The target was inosine-5'-monophosphate dehydrogenase.

Target sequence: MTVREYMTPNPVTVSPQTPVSEAAERMKRGQFRRLPVMQGDELVGIVTDRDLKEAMPSDATALSIWEIGYLIARLTVGEIMTKQPLTVVDTLPLQAAAKILLEAKVGGLPVMHGGKLVGVITVTDVLRAFLEREAELLVGAEETSAEASAGPR

Starting minibinder sequence: MSEEAKERYVQNQIHKAKLVLKLLKVFPKNSPLYKFYKRRFYVYRERVKEVRGPNYKEMLELVKELEQ

Computed backbone of the complex, before any changes:
Amino acid sequence: MTVREYMTPNPVTVSPQTPVSEAAERMKRGQFRRLPVMQGDELVGIVTDRDLKEAMPSDATALSIWEIGYLIARLTVGEIMTKQPLTVVDTLPLQAAAKILLEAKVGGLPVMHGGKLVGVITVTDVLRAFLEREAELLVGAEETSAEASAGPR
Amino acid sequence: MSEEAKERYVQNQIHKAKLVLKLLKVFPKNSPLYKFYKRRFYVYRERVKEVRGPNYKEMLELVKELEQ
Repeated sequence: MTVREYMTPNPVTVSPQTPVSEAAERMKRGQFRRLPVMQGDELVGIVTDRDLKEAMPSDATALSIWEIGYLIARLTVGEIMTKQPLTVVDTLPLQAAAKILLEAKVGGLPVMHGGKLVGVITVTDVLRAFLEREAELLVGAEETSAEASAGPR
Repeated sequence: MSEEAKERYVQNQIHKAKLVLKLLKVFPKNSPLYKFYKRRFYVYRERVKEVRGPNYKEMLELVKELEQ
């Protein structure tokens, strides 16, 4: 099992110049908890739903139009993102990626191929891969048992 | 957590605290945004304190900047 087999390929991304409010909307619409941050073809950061929630007031407030305009113009993904994010390559064994996720205590990692972003691998992806592997082994064992019971003996 | 993971975490909190200090210079002290970001600053300070203790020099310098 490799990272490529279980990663989310071609992830939704944002740029450092993307307003925090727009990044939050993209996360909500797509149900993503993190977005890779790209400057052209270069991965420059990662931003999480928690980063976005902490950067702005969550509720309607009595803000002036000037205050709202200032925040939109000032707060970008580039200012709140994690720079130099930890990454993995798509050919990495899935178990090695799981160890990195656990030890670094991160929920997901950008996946690279030849220096380019090709996916995102998350704790949920790792758990899904484990459960699918377990289900495949169980179905195989049931089929073998059914054949043995139906055979002469 | 490893020491490398602790240092990355702490430096991220410091980075966010520095951003908040810049924002606090823009809004009046009685503004809801000033109050919101001042609370955010102390959240970042507490997170650094939990990992590195109360005397982490880089955070102490930021606190001095806030209180001037």

All structures and effects came from computed predictions and their comparison, not from measurement.

His15Asn + Leu19Asn + Val26Trp + Phe36Val sharply decreased predicted affinity relative to the starting design. On the binder's first helix, His15 had hydrogen-bonded to the target's Glu79 backbone, Leu19 had rested on target Leu75 and Glu79, and Val26 on target Trp66 and Tyr70. Phe36, on the second helix, had covered target Met56 and Pro57. The variant could not be placed reliably, and no single swap could be blamed.

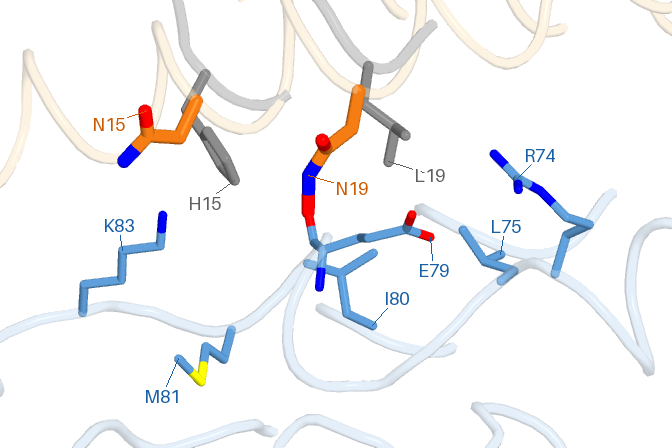
Leu19Asn and His15Asn near target Leu75 and Glu79, with old side chains gray, new ones orange and target residues blue. Only one of the repeated predictions is pictured each time, with dashes for its possible hydrogen bonds; some don't hold up in repeat predictions, and the text doesn't count them.

Arg40Met increased predicted affinity and became the working design. This second-helix position gave up a salt bridge to target Glu54 but still lay against it, and binder Tyr44 gained a hydrogen bond to the same glutamate. Methionine may have preserved the packing while leaving the carboxylate available to the tyrosine.

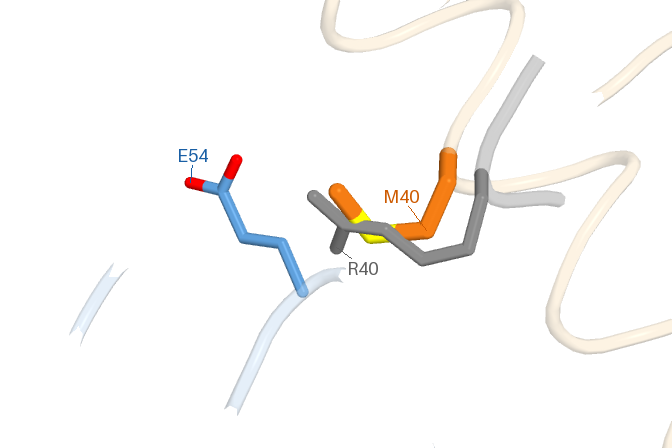
Arg40Met beside target Glu54.

With Met40Thr, predicted affinity decreased, so methionine stayed. Threonine hardly reached target Glu54, suggesting that a short, branched side chain could not span the gap.

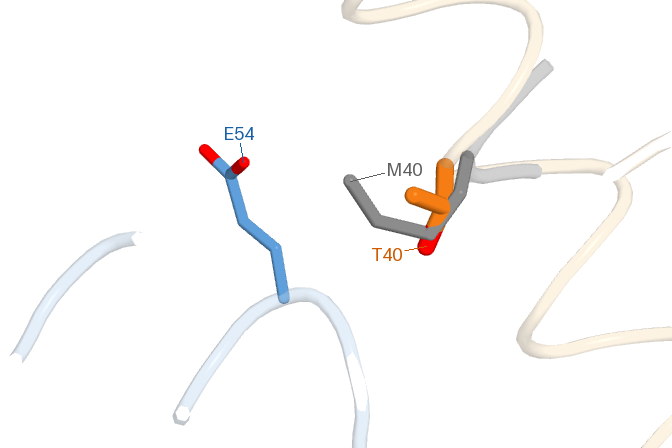
Met40Thr beside target Glu54.

Ala5Gln + His15Phe, both in the first helix, left predicted affinity about level and was not kept. Ala5 had only grazed target Glu103, whereas Gln5 met target Leu86. Phe15 traded histidine's hydrogen bond for packing against target Glu79 and Lys83, and binder Asn12 bonded to that lysine's backbone. Gains and losses may have cancelled.

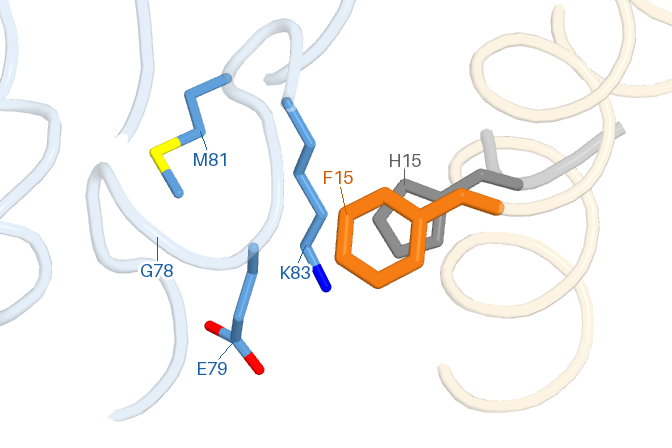
His15Phe near target Glu79 and Lys83.

Arg8Phe + Leu33Phe brought a large decrease in predicted affinity. In the first helix, position 8 lost its hydrogen bond to the target's Gln84 backbone, keeping target Leu86 and adding Thr82. In the second, Leu33 had nestled among target Pro57, Leu63, Glu67 and Leu71, but phenylalanine held only Pro57. The binder's loop also lost contacts, from Phe27 to target Trp66 and from Ser31 to target Glu67. The larger ring may have unseated this end, though the swaps were not separated here.

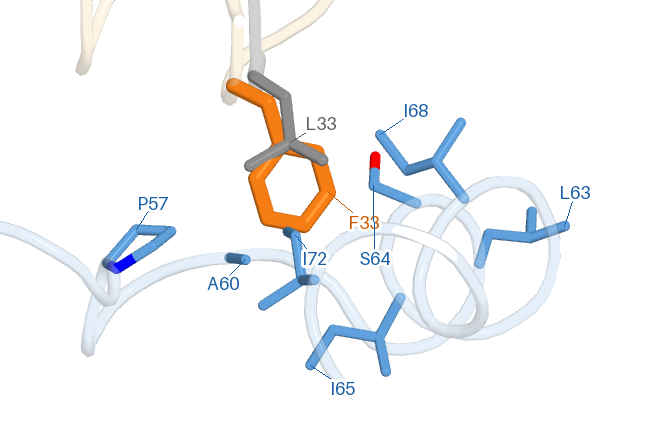
Leu33Phe near target Pro57, Leu63 and Ile68.

His15Trp made no appreciable difference to predicted affinity and was set aside. The bond to target Glu79 gave way to packing against target Lys83, while binder Asn12 bonded to that lysine's backbone and binder Arg8 leaned on target Gln84. A larger ring again seemed an even trade.

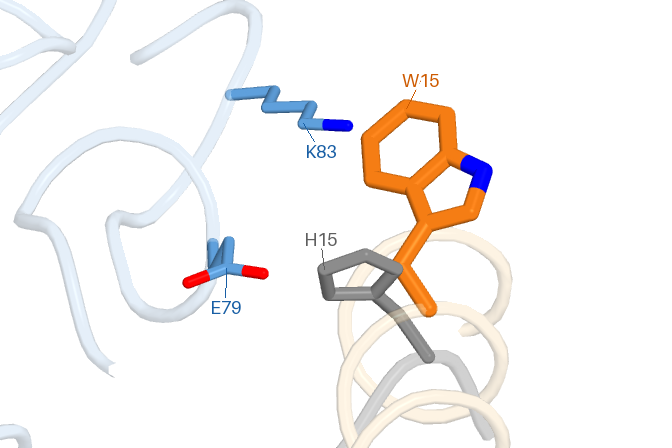
His15Trp with target Glu79 and Lys83.

Arg8Val + His15Phe + Val20Ala + Lys22Arg increased predicted affinity, and all these first-helix swaps entered the working design. Val8 lay against target Gln84 without arginine's hydrogen bond or its contact with target Leu86. Phe15 covered target Glu79 and Lys83, again accompanied by the bond from binder Asn12. Position 20 had no lasting contact before or after, and Arg22 brought its positive charge near target Arg74, which lysine had only brushed. Binder Pro32 gained target Leu63, while binder Leu23 lost target Leu75. These mixed changes singled out no one swap.

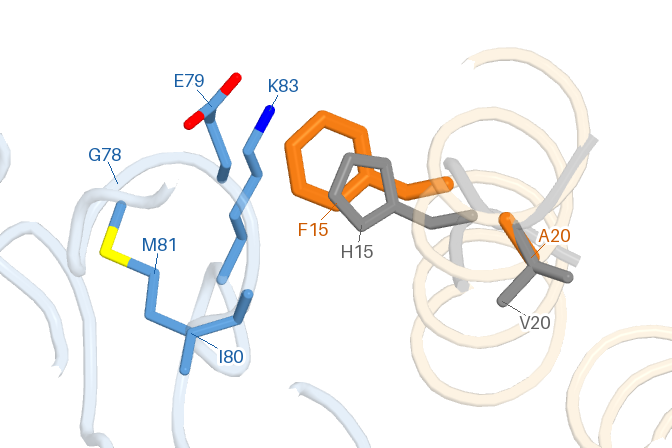
His15Phe and Val20Ala, with target Glu79, Met81 and Lys83.

After Lys18Arg, predicted affinity was essentially unchanged, and the swap was not retained. Neither side chain at this first-helix position steadily engaged the target.

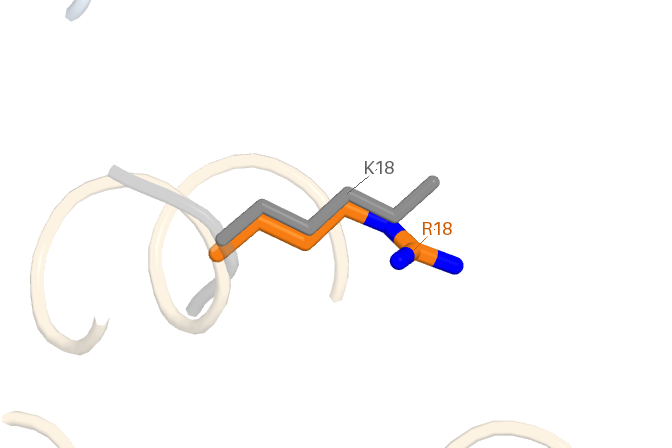
Lys18Arg, with no target residue near enough to draw.

Leu33Phe on its own decreased predicted affinity. The ring kept target Pro57, Leu63 and Glu67 but exchanged Leu71 for Ile68. Binder Phe27 came away from target Tyr70, although binder Leu23 regained target Leu75. This largely nonpolar patch apparently suited leucine's shape better than a broad, rigid ring.

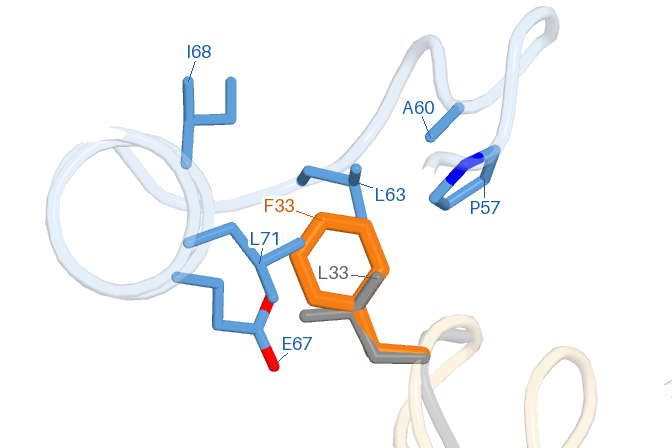
Leu33Phe among target Pro57, Leu63, Glu67, Ile68 and Leu71.

Ala5Gln + Lys18Arg produced an increase in predicted affinity and became the working design. Gln5 reached target Leu86, where alanine had lacked a steady partner, and binder Lys16 gained a hydrogen bond to target Thr82. Position 18 still made no lasting contact. Glutamine's reach was a plausible contributor, but each swap had appeared in a neutral variant, so the benefit may have depended on context.

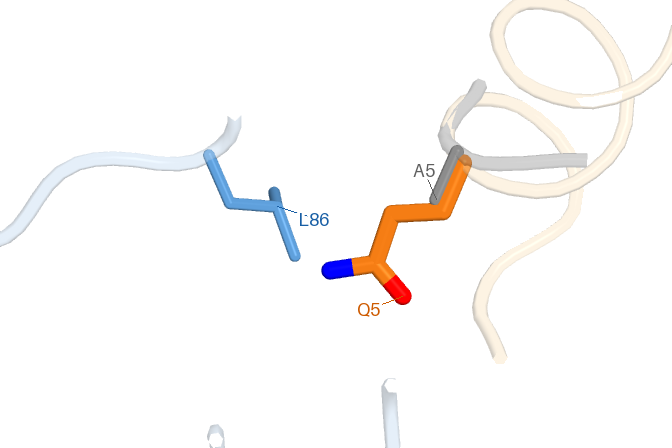
Ala5Gln beside target Leu86.

For Lys16Met + Leu19Ala + Ser31Thr + Pro32Ala, predicted affinity decreased steeply, and no dependable binding arrangement emerged. In the first helix, Lys16 had formed a salt bridge with target Asp51 and a hydrogen bond with Thr82, while Leu19 had covered target Leu75 and Glu79. Ser31 in the loop had bonded to target Glu67, and Pro32, opening the second helix, had touched target Ala62 and Leu63. Removing a charge pair and nonpolar bulk together was probably costly, but individual shares were unknown.

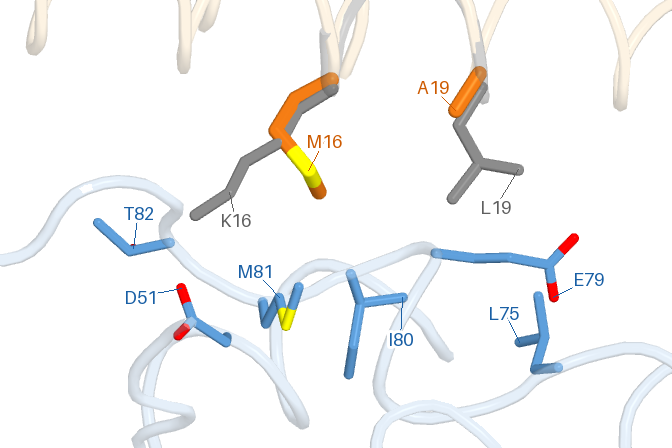
Lys16Met and Leu19Ala laid onto the earlier design's pose, near target Asp51, Leu75, Glu79 and Thr82.

Arg45Lys held predicted affinity roughly steady and was not adopted. This second-helix position had no stable target partner with either residue. The bond from binder Lys16 to target Thr82 disappeared, suggesting that it mattered little.

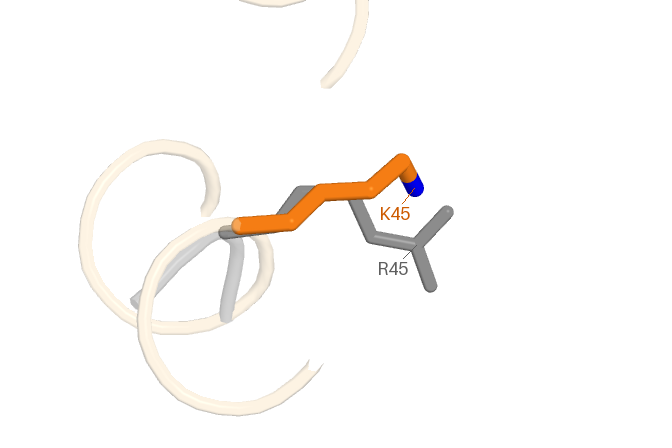
Arg45Lys, with no target residue in drawing range.

Val8Thr + Phe27Ile + Leu33Trp + Arg47Asp greatly decreased predicted affinity and left the binder's placement uncertain. Val8 had touched target Gln84, Phe27 had lain against target Glu67 and Tyr70, and Leu33 had filled the patch around target Leu63. Arg47, in the second helix, had paired with target Glu54 despite sitting near target Arg50. Aspartate could not supply that salt bridge, and tryptophan may have crowded the patch, but neither effect was isolated.

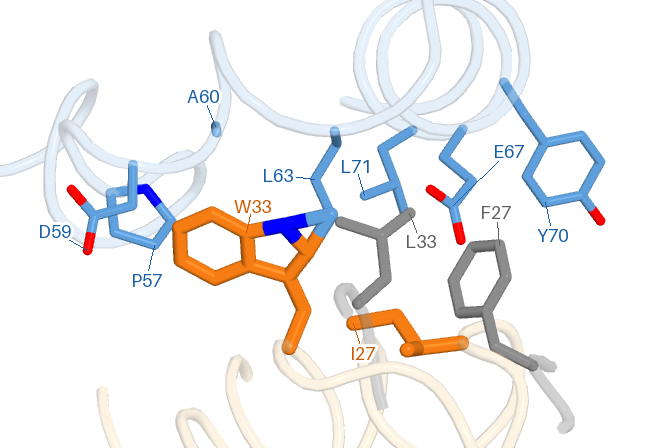
Leu33Trp and Phe27Ile near target Pro57, Leu63, Glu67 and Tyr70.

Val26Phe + Met40Arg led to a decrease in predicted affinity. Position 26, at the end of the first helix, still met target Tyr70. Arg40 restored its salt bridge to target Glu54, but that glutamate lost its hydrogen bond from binder Tyr44 and its contact with binder Phe36. Binder Lys16 also released target Thr82. This fitted the earlier preference for methionine, although either swap could have contributed.

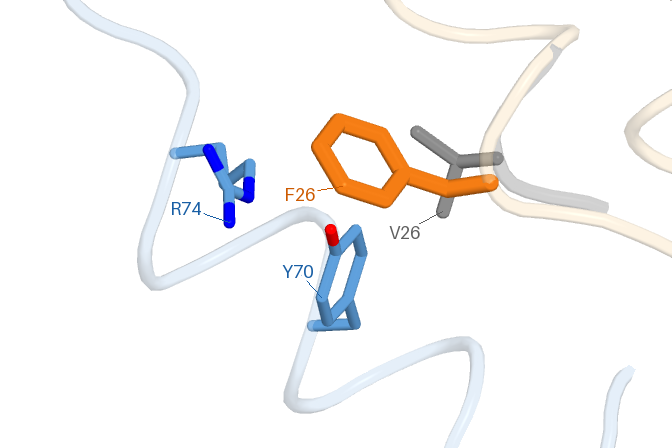
Val26Phe near target Tyr70 and Arg74.

With Tyr56Leu, predicted affinity stayed about the same, and tyrosine was kept. Neither residue at this loop position held on to the target. The bond between binder Lys16 and target Thr82 again vanished at no evident cost.

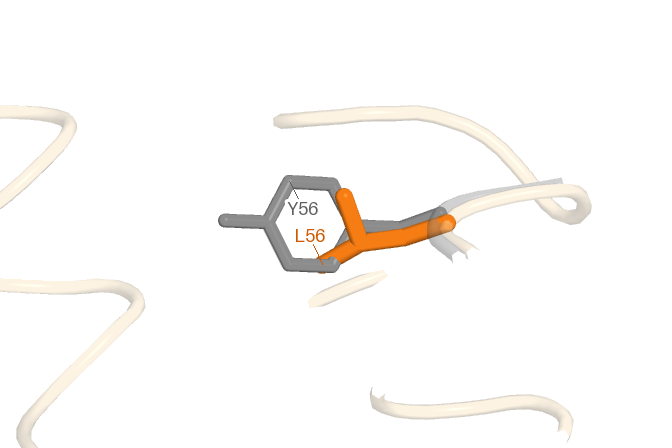
Tyr56Leu, with no target residue close enough to show.

Asn12Ile + Phe36Tyr decreased predicted affinity by a wide margin and yielded no trustworthy pose. Asn12, in the first helix, had sat against target Thr82 and Lys83 and bonded to the latter's backbone, which an isoleucine side chain cannot do. Phe36 had spread over target Glu54, Ala55, Met56 and Pro57, where an added hydroxyl might not fit. Either swap, or both, could have been responsible.

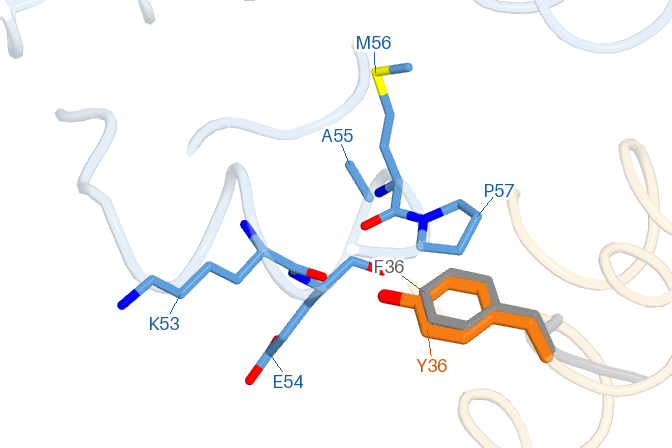
Phe36Tyr laid onto the earlier design's pose, beside target Lys53 through Pro57.

Asn12His + Phe36Trp + Tyr37Met + Met40His caused a large decrease in predicted affinity, and its new contacts could not be read with confidence. Tyr37, in the second helix, had bonded to the target's Ala55 backbone and rested on Ala55 and Leu71; methionine lacked its hydroxyl and ring. The other swaps put different shapes where Asn12 had met target Lys83 and where Phe36 and Met40 had met target Glu54. Crowding was possible, but the cause remained unresolved.

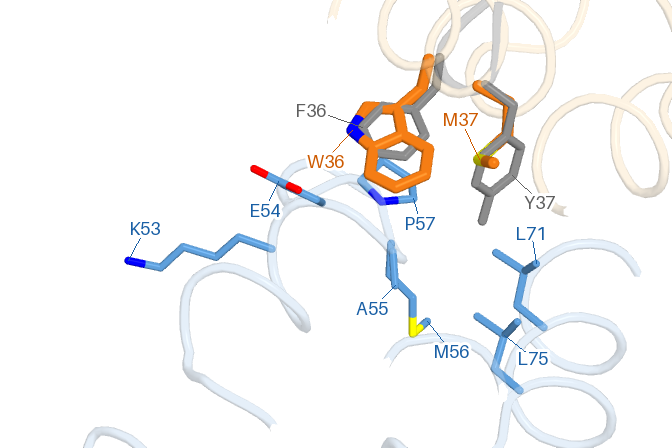
Phe36Trp and Tyr37Met laid onto the earlier design's pose, near target Glu54, Ala55, Pro57 and Leu71.

Val26Phe alone decreased predicted affinity. Like valine, the ring touched target Tyr70. Binder Lys16 lost its bond to target Thr82, and binder Arg22 no longer sat near target Arg74. These contacts did not readily explain the result, since that bond had seemed dispensable and separating like charges should help.

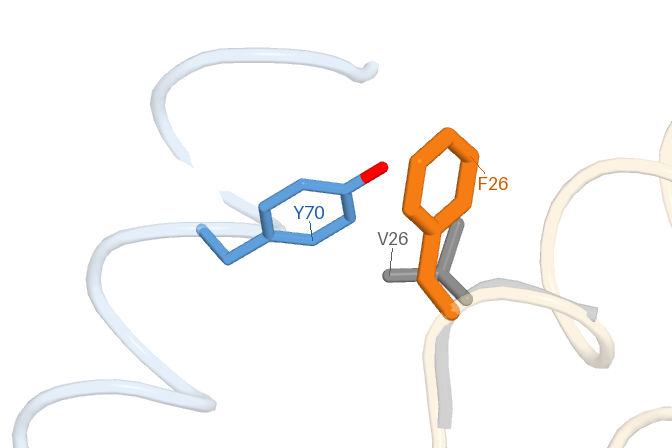
Val26Phe beside target Tyr70.

The best design overall carried Ala5Gln + Arg8Val + His15Phe + Lys18Arg + Val20Ala + Lys22Arg + Arg40Met. Its predicted affinity was far above that of the starting design, and its interface was modelled with confidence.

Final sequence: MSEEQKEVYVQNQIFKARLALRLLKVFPKNSPLYKFYKRMFYVYRERVKEVRGPNYKEMLELVKELEQ

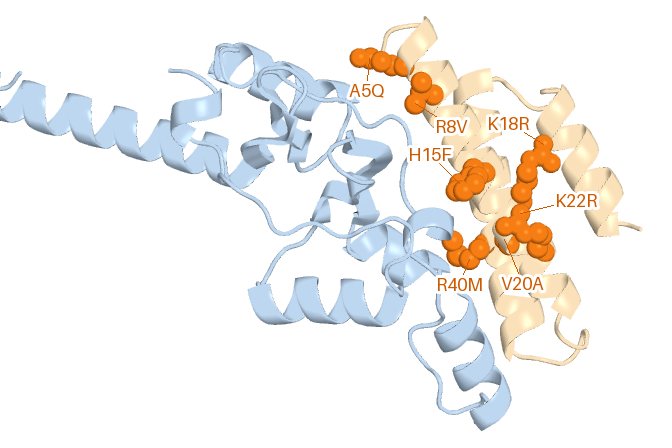
The whole final complex, with the target pale blue, the binder pale orange and side chains that differ from the start as orange spheres.

Along the binder's first helix, the predictions favored Gln5, Val8 and Phe15 against target Leu86, Gln84 and Lys83 respectively, though only as parts of combined swaps. They also favored keeping a hydrogen-bonding Asn12 at the target's Lys83 backbone, a positive Lys16 at target Asp51 and a nonpolar Leu19 at target Leu75. In the loop and second helix, the best design kept Phe27 and Ser31 at target Glu67, aromatic Phe36 and Tyr37 around target Ala55, and a positive Arg47 at target Glu54. Support for these retained residues came only from their contacts and from combined swaps.

The clearest predicted preferences were for a small valine at binder position 26, leucine at 33, and a long, uncharged methionine at 40, with Tyr44 bonding to target Glu54. The predictions argued against phenylalanine at 26 or 33 and against threonine or arginine at 40, while lone swaps at positions without steady target contact offered no clear gain.